Client: What surface does this nanobody cover?

Consultant: A patch made mostly of loops on a DUF1904 domain-containing protein from Shewanella, where aromatic rings and prolines lie among polar and charged side chains.

Client: Here is the target: MPHIRVSGIPEAAVATLSIDLLKALADICQAKPESFILDWINSNSYRDGDQIKDIAQVEVLWFPKDPETHHRAQTVIREALLKVYPGLKHVIVMFRELEPSTYYKDGQHY

And the starting nanobody: EVQLVESGGGVVQPGGSLRLSCVASRISSSKNNFAWYRQTPGNQRDWLATILYNGVTFYADSVKGRFTVSRDNAKNTVYLQMNSLRPEDTALYYCRDLERNYWGQGTLVTVSS

Co-folded model of the target and the binder:
């Protein structure tokens, strides 16, 4: 069910990220790693006419979690990103809460 | 591995009450979101109620005002209090851990005169 979307790093880095990150996040959430989907998002970011190349953006869509879980998850995500792509100036992690009754899998909501 | 065990089902008359329990084994459930469903033969499971980790609840219109979901984190247990039961409430009742996507085995509720 959790969806993780990463932009601002190359696809190969995201593929490498997927080896251990989803297992670590599943442990934090008391969930199974196979419930997670990691997407590479191909995008270009700009400021003042220049392309930004040293900022990674991570969007995590999941059911409601407590603040401790958010802090632990962003720590693990940030550390994993810096390991696979150490040239980053900033790592941004955003959490978006999904309401279970509006999240459908195979025709049935949670 | 985590298991969910529902209990408290049985046979009751219309207008009666039952309290279902869902016990999570092996690890703490206090940070998890849970939901109750029910199923009649040949049909998909119908969502009834959700309880979030922080105690916030939501209900399907068909049970609002009659059913109450609650949790006791110290006992790793989620409850469904069912009041004013009707024959159409006859079903197999399941709890679901929404993070782990685990279902219990179900507990049968029969409402008959």
């Amino acid at each position: 069910m959790p969806h993780i979307r990463v932009s601002g790093i190359p696809e190969a880095a995201v593929a490498t990220l997927s080896i251990d990150l989803l297992k670590a996040l599943a442990d934090i959430c008391q969930a199974k790693p196979e419930s997670f989907i990691l997407d590479w998002i191909n995008s270009n970011s700009y400021r003042d006419g220049d392309q930004i190349k040293d900022i990674a953006q991570v969007e995590v869509l999941w059911f409601p979690k407590d603040p401790e879980t958010h802090h632990r998850a962003q720590t693990v995500i940030r550390e994993a990103l810096l390991k696979v792509y150490p040239g980053l100036k900033h790592v941004i992690v955003m959490f978006r809460e999904l309401e279970p009754s509006t999240y459908y899998k195979d025709g049935q909501h949670y | 591995e985590v298991q969910l065990v529902e209990s408290g089902g049985g046979v009751v008359q219309p207008g009666g009450s039952l309290r279902l329990s869902c016990v999570a084994s092996r690890i703490s459930s206090s940070k998890n979101n849970f939901a109750w469903y029910r199923q009649t033969p040949g049909n998909q499971r119908d969502w009834l109620a959700t309880i979030l980790y922080n105690g916030v609840t939501f209900y399907a219109d068909s049970v609002k005002g009659r059913f109450t979901v609650s949790r006791d984190n110290a006992k790793n247990t989620v409850y469904l209090q069912m009041n004013s039961l009707r024959p159409e409430d006859t079903a197999l009742y399941y709890c679901r851990d929404l993070e782990r996507n685990y279902w219990g085995q179900g507990t049968l509720v029969t409402v008959s005169s």

Consultant: Numbering is sequential along each chain, without an antibody scheme. None of these binders has been made or assayed; structures and binding outcomes alike are predictions. Each trial modifies the incumbent, the best design so far, and is compared with it.

Client: What does Leu98Gln in CDR3 do?

Consultant: Predicted affinity falls. Leu98 nestles against target Phe63, Pro100 and Tyr110, while the glutamine variant has no reliable placement. A polar amide probably suits those rings poorly.

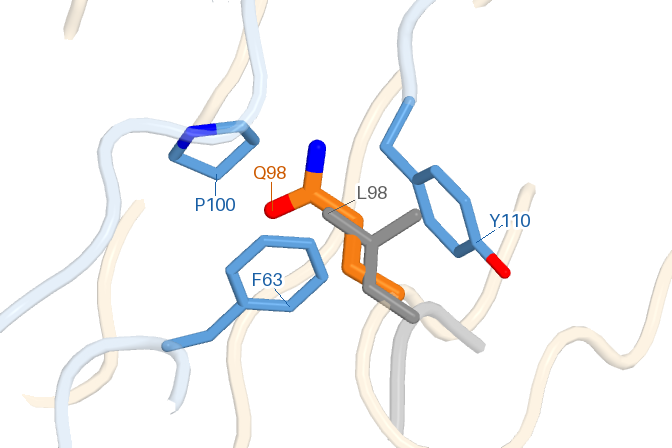
Leu98Gln, with the old side chain gray, the new one orange, and target Phe63, Pro100 and Tyr110 blue. Only one of the repeated predictions is pictured each time, with dashes for its possible hydrogen bonds; the text follows the consensus of the predictions, so the two can differ.

Client: And Asn33Met in CDR1?

Consultant: It is predicted to impair binding. Asn33 hydrogen-bonds to the backbone of target Pro64. Methionine's side chain cannot donate that bond, a plausible cause, though the variant's pose is uncertain.

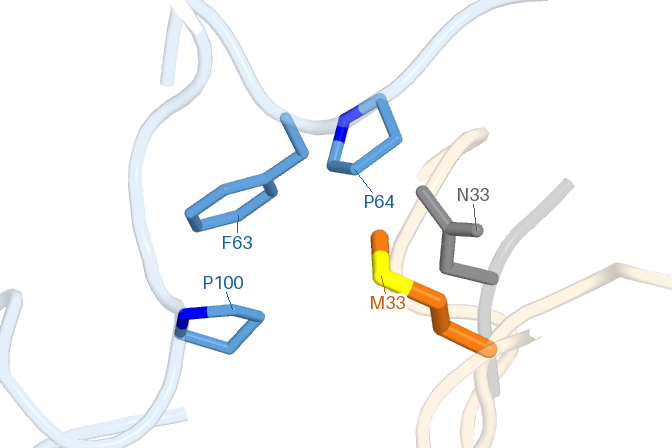
Asn33Met beside target Phe63, Pro64 and Pro100.

Client: How about Leu52Tyr in CDR2?

Consultant: Predicted binding is reduced. Leucine rests on target Pro64. The larger tyrosine may not fit there, but no dependable structure confirms this.

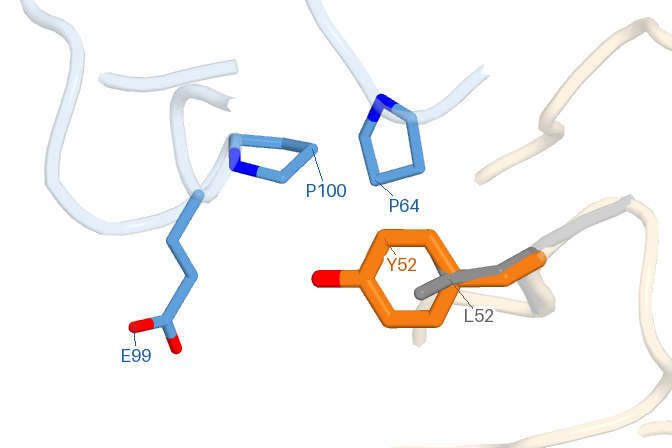
Leu52Tyr laid onto the incumbent's pose, with target Pro64, Glu99 and Pro100.

Client: What happens with Leu98Val?

Consultant: Predicted affinity falls, and the docking becomes uncertain. Valine is hydrophobic but shorter, so it may not reach target Phe63, Pro100 and Tyr110 as leucine does.

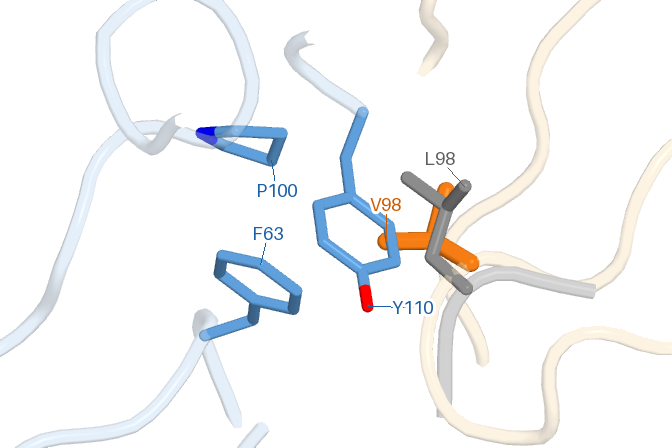
Leu98Val with target Phe63, Pro100 and Tyr110.

Client: And Arg100Gly in CDR3?

Consultant: Predicted affinity rises, making this the incumbent. Arginine lies against target Gln30, hydrogen-bonding to its side chain and backbone; glycine only grazes target Gln30, Ala31 and Lys32. Meanwhile binder Asn32 gains a hydrogen bond to Gln30, and binder Lys31 loses its packing against target Asp66. Removing arginine may let CDR1 engage Gln30, or ease repulsion from target Lys32.

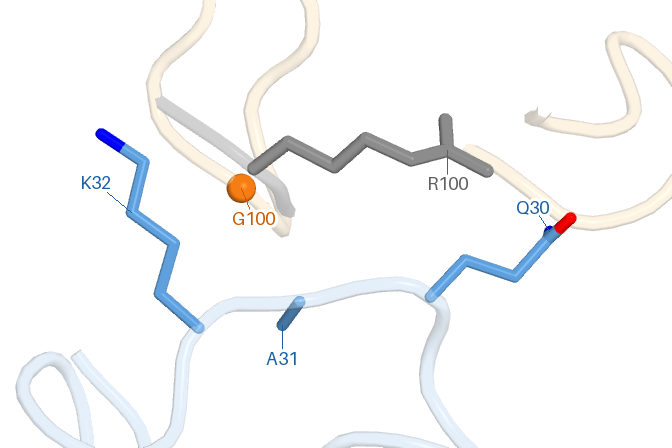
Arg100Gly beside target Gln30, Ala31 and Lys32.

Client: What about the neighbouring swap, Asn101Trp?

Consultant: It is predicted to impair binding. Asparagine just brushes target Lys32 and Tyr110. The variant cannot be placed with confidence; perhaps this edge lacks room for an indole.

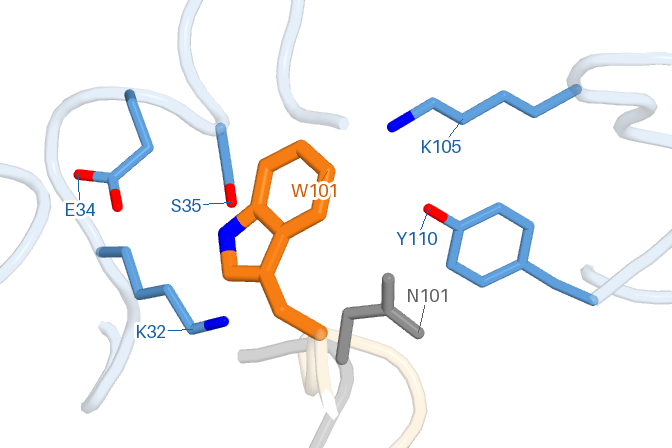
Asn101Trp laid onto the incumbent's pose, near target Lys32, Ser35 and Tyr110.

Client: How does Tyr53Glu in CDR2 fare?

Consultant: Predicted affinity falls sharply. Tyrosine lies along target Pro64, Lys65 and Asp66 and hydrogen-bonds to the Lys65 backbone. Glutamate yields no trustworthy pose, possibly because it removes the ring and brings negative charge near Asp66.

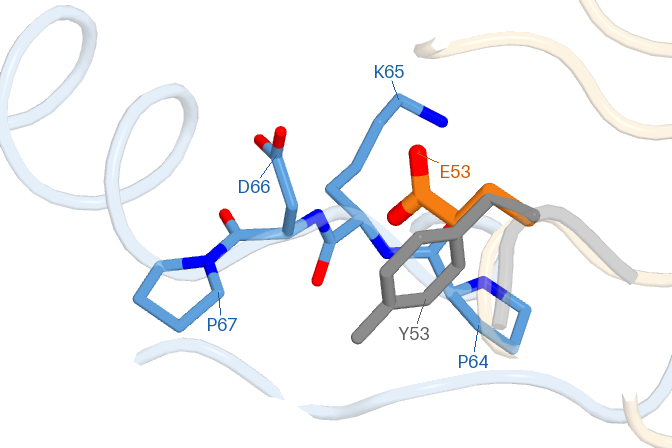
Tyr53Glu laid onto the incumbent's pose, with target Pro64, Lys65 and Asp66.

Client: And Ser28Asp in CDR1?

Consultant: Predicted binding is improved, and the swap is kept. Both residues hydrogen-bond to target Gln30 through their own backbone, so the contacts don't explain the gain.

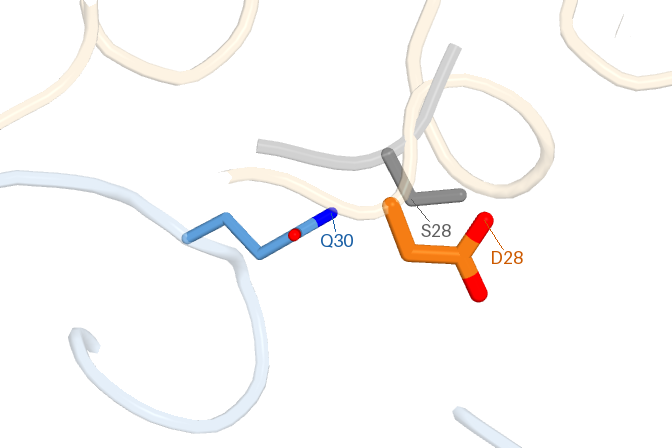
Ser28Asp beside target Gln30.

Client: What comes of pairing Leu98Trp with Gly100Glu?

Consultant: Predicted binding is greatly reduced. In the incumbent, Leu98 contacts target Phe63 and Pro100, while Gly100 skims target Gln30 through Lys32. Either larger side chain could crowd the interface, but the pose is unresolved and the trial cannot separate them.

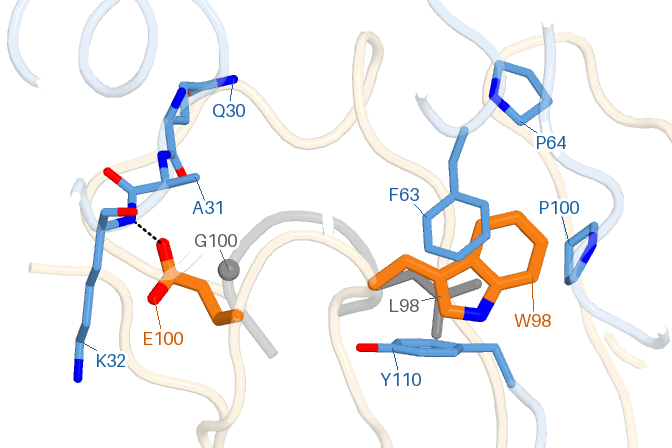
Leu98Trp and Gly100Glu with target Gln30, Lys32, Phe63 and Pro100.

Client: And Asn32Pro with Gly100Ile?

Consultant: Predicted affinity falls steeply. Proline gives up the hydrogen bond to target Gln30 and makes no lasting contact, while isoleucine meets target Ala31. Binder Arg26 gains packing and a hydrogen bond with Gln30, but binder Ile27 loses its contact there, and binder Lys31 loses its salt bridges to target Asp66 and Glu68. The pair seems to rearrange CDR1 at a cost the new contacts don't repay.

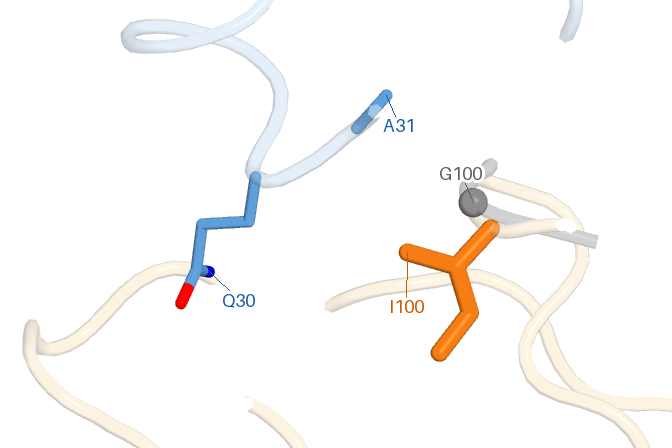
Gly100Ile beside target Gln30 and Ala31.

Client: What about Leu98Ala plus Asn101His?

Consultant: Together they are predicted to impair binding severely, and no clear pose emerges. Alanine probably forfeits leucine's packing against target Phe63 and Pro100, though histidine, replacing a light contact with target Tyr110, may contribute.

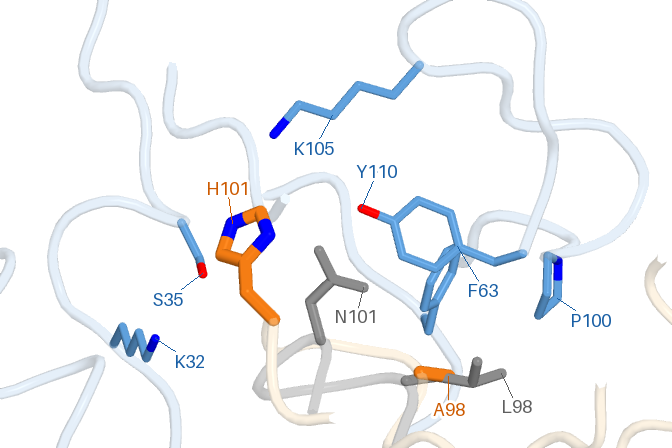
Leu98Ala and Asn101His with target Lys32, Phe63, Pro100 and Tyr110.

Client: How do Val56Ala in CDR2 and Glu99Asp in CDR3 fare together?

Consultant: Predicted affinity rises, and both join the incumbent. Neither residue at binder position 56 touches the target consistently. Aspartate keeps glutamate's salt bridge to target Lys65, perhaps with less flexibility to lose on binding, but neither swap can be credited alone.

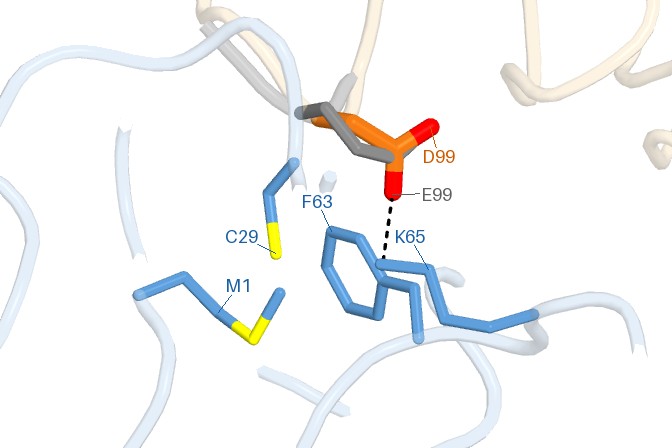
Glu99Asp with target Met1, Cys29, Phe63 and Lys65.

Client: And Leu98Met?

Consultant: Predicted binding is reduced. Methionine still reaches target Phe63, Pro100 and Tyr110, so the contacts alone give no reason. Leucine's branched, less flexible shape may fit more snugly.

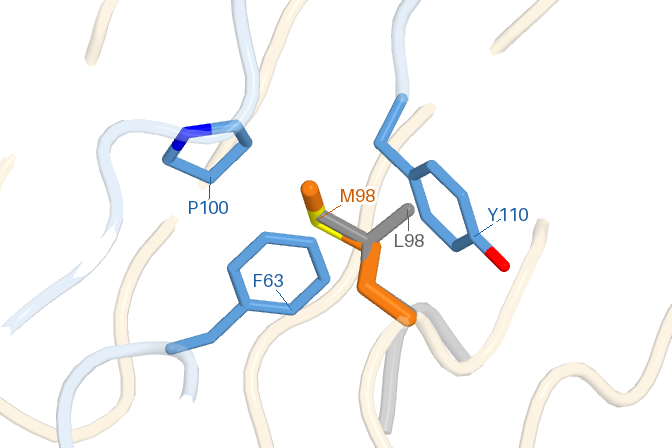
Leu98Met with target Phe63, Pro100 and Tyr110.

Client: What does Asp28Tyr with Tyr53Trp do?

Consultant: Predicted affinity falls a long way. Tyr28 keeps the backbone hydrogen bond to target Gln30 and adds packing there. Trp53 extends its contacts to target Pro67 but loses the bond to the Lys65 backbone. Binder Asn101 settles against target Tyr110, while binder Ile27 and Asn32 lose their hold on Gln30. Added packing apparently fails to offset these losses, and either swap could be responsible.

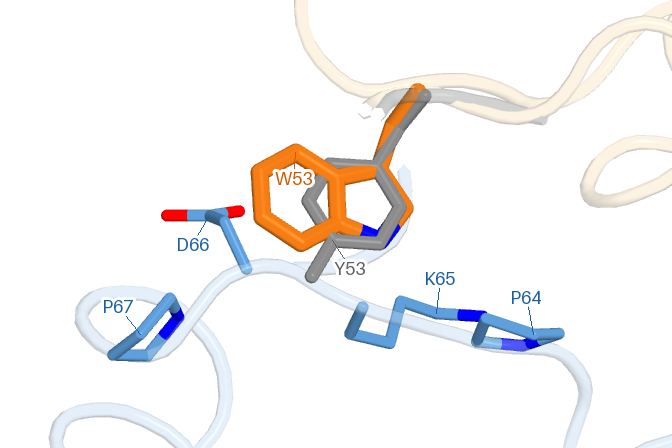
Tyr53Trp along target Pro64, Lys65, Asp66 and Pro67.

Client: How about Asn32Asp in CDR1?

Consultant: It is predicted to improve binding and is carried forward. Aspartate has nearly the same shape and keeps the hydrogen bond to target Gln30. Its charge may strengthen that bond, though no new contact accounts for the gain.

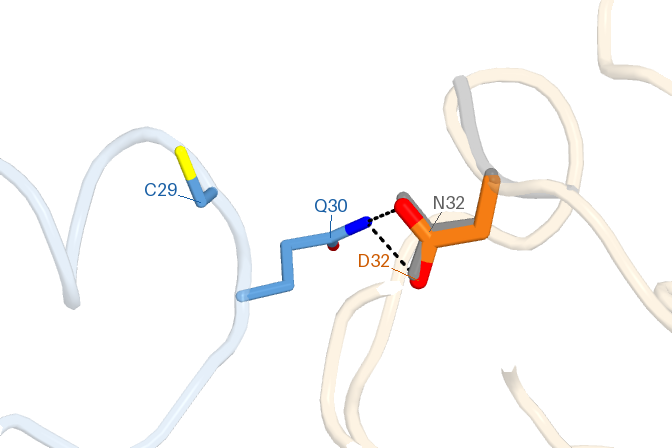
Asn32Asp beside target Cys29 and Gln30.

Client: And Asn33Glu with Leu98His?

Consultant: Predicted binding is much reduced, with no convincing placement. Glutamate cannot donate asparagine's hydrogen bond to the target Pro64 backbone, and histidine is more polar than the leucine lying against target Phe63, Pro100 and Tyr110. Either or both may matter.

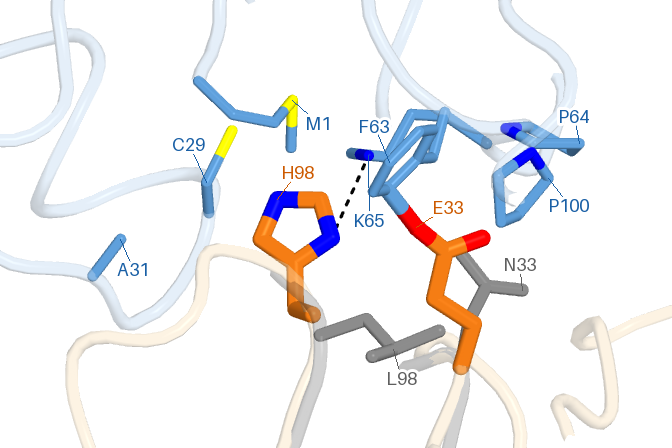
Asn33Glu and Leu98His with target Phe63, Pro64, Lys65 and Pro100.

Client: What happens with Asn101Arg?

Consultant: Predicted affinity falls sharply. Asparagine makes only glancing contact with target Tyr110, and the variant's pose is uncertain. As with tryptophan, bulk may be the trouble, possibly compounded by positive charge near target Lys32.

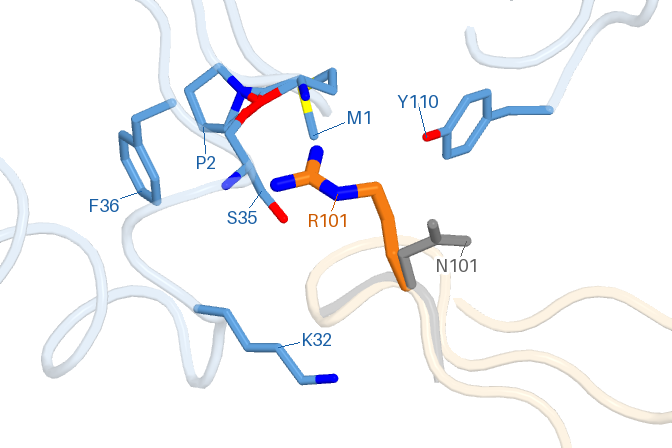
Asn101Arg laid onto the incumbent's pose, near target Lys32, Ser35, Phe36 and Tyr110.

Client: Which design comes out best?

Consultant: The one carrying Ser28Asp, Asn32Asp, Val56Ala, Glu99Asp and Arg100Gly. Its predicted binding is greatly improved over the start, and its interface is modelled with confidence.

Its sequence is: EVQLVESGGGVVQPGGSLRLSCVASRIDSSKDNFAWYRQTPGNQRDWLATILYNGATFYADSVKGRFTVSRDNAKNTVYLQMNSLRPEDTALYYCRDLDGNYWGQGTLVTVSS

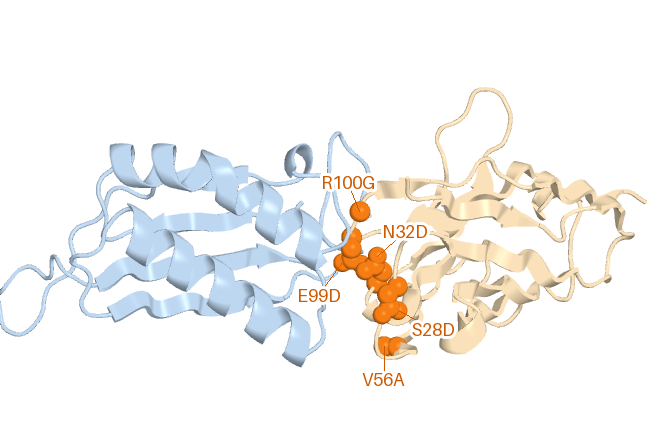
The final complex, with the target pale blue, the binder pale orange, and side chains that differ from the start as orange spheres.

Client: So what does this target want from a binder?

Consultant: The predictions favor leucine at binder position 98, against target Phe63, Pro100 and Tyr110; even valine and methionine fall short. Along the target stretch from Pro64 to Glu68, they favor binder Leu52 for packing, Asn33 for a hydrogen bond to the target backbone, and Tyr53 for both. Complementary charges flank these contacts, with binder Asp99 pairing with target Lys65, and binder Lys31 with target Asp66 and Glu68.

Around target Gln30, they favor aspartates at binder positions 28 and 32, with glycine at 100. Binder Ile27, Gln44, Trp47, Arg96 and Tyr102 also touch the target, but no trial tests their preferences.

The predictions argue against bulky residues at binder position 101, enlarging Leu52 to tyrosine, and trading hydrogen bonds or salt bridges for extra packing. They favor preserving the existing hydrophobic fit and surrounding it with small or acidic side chains.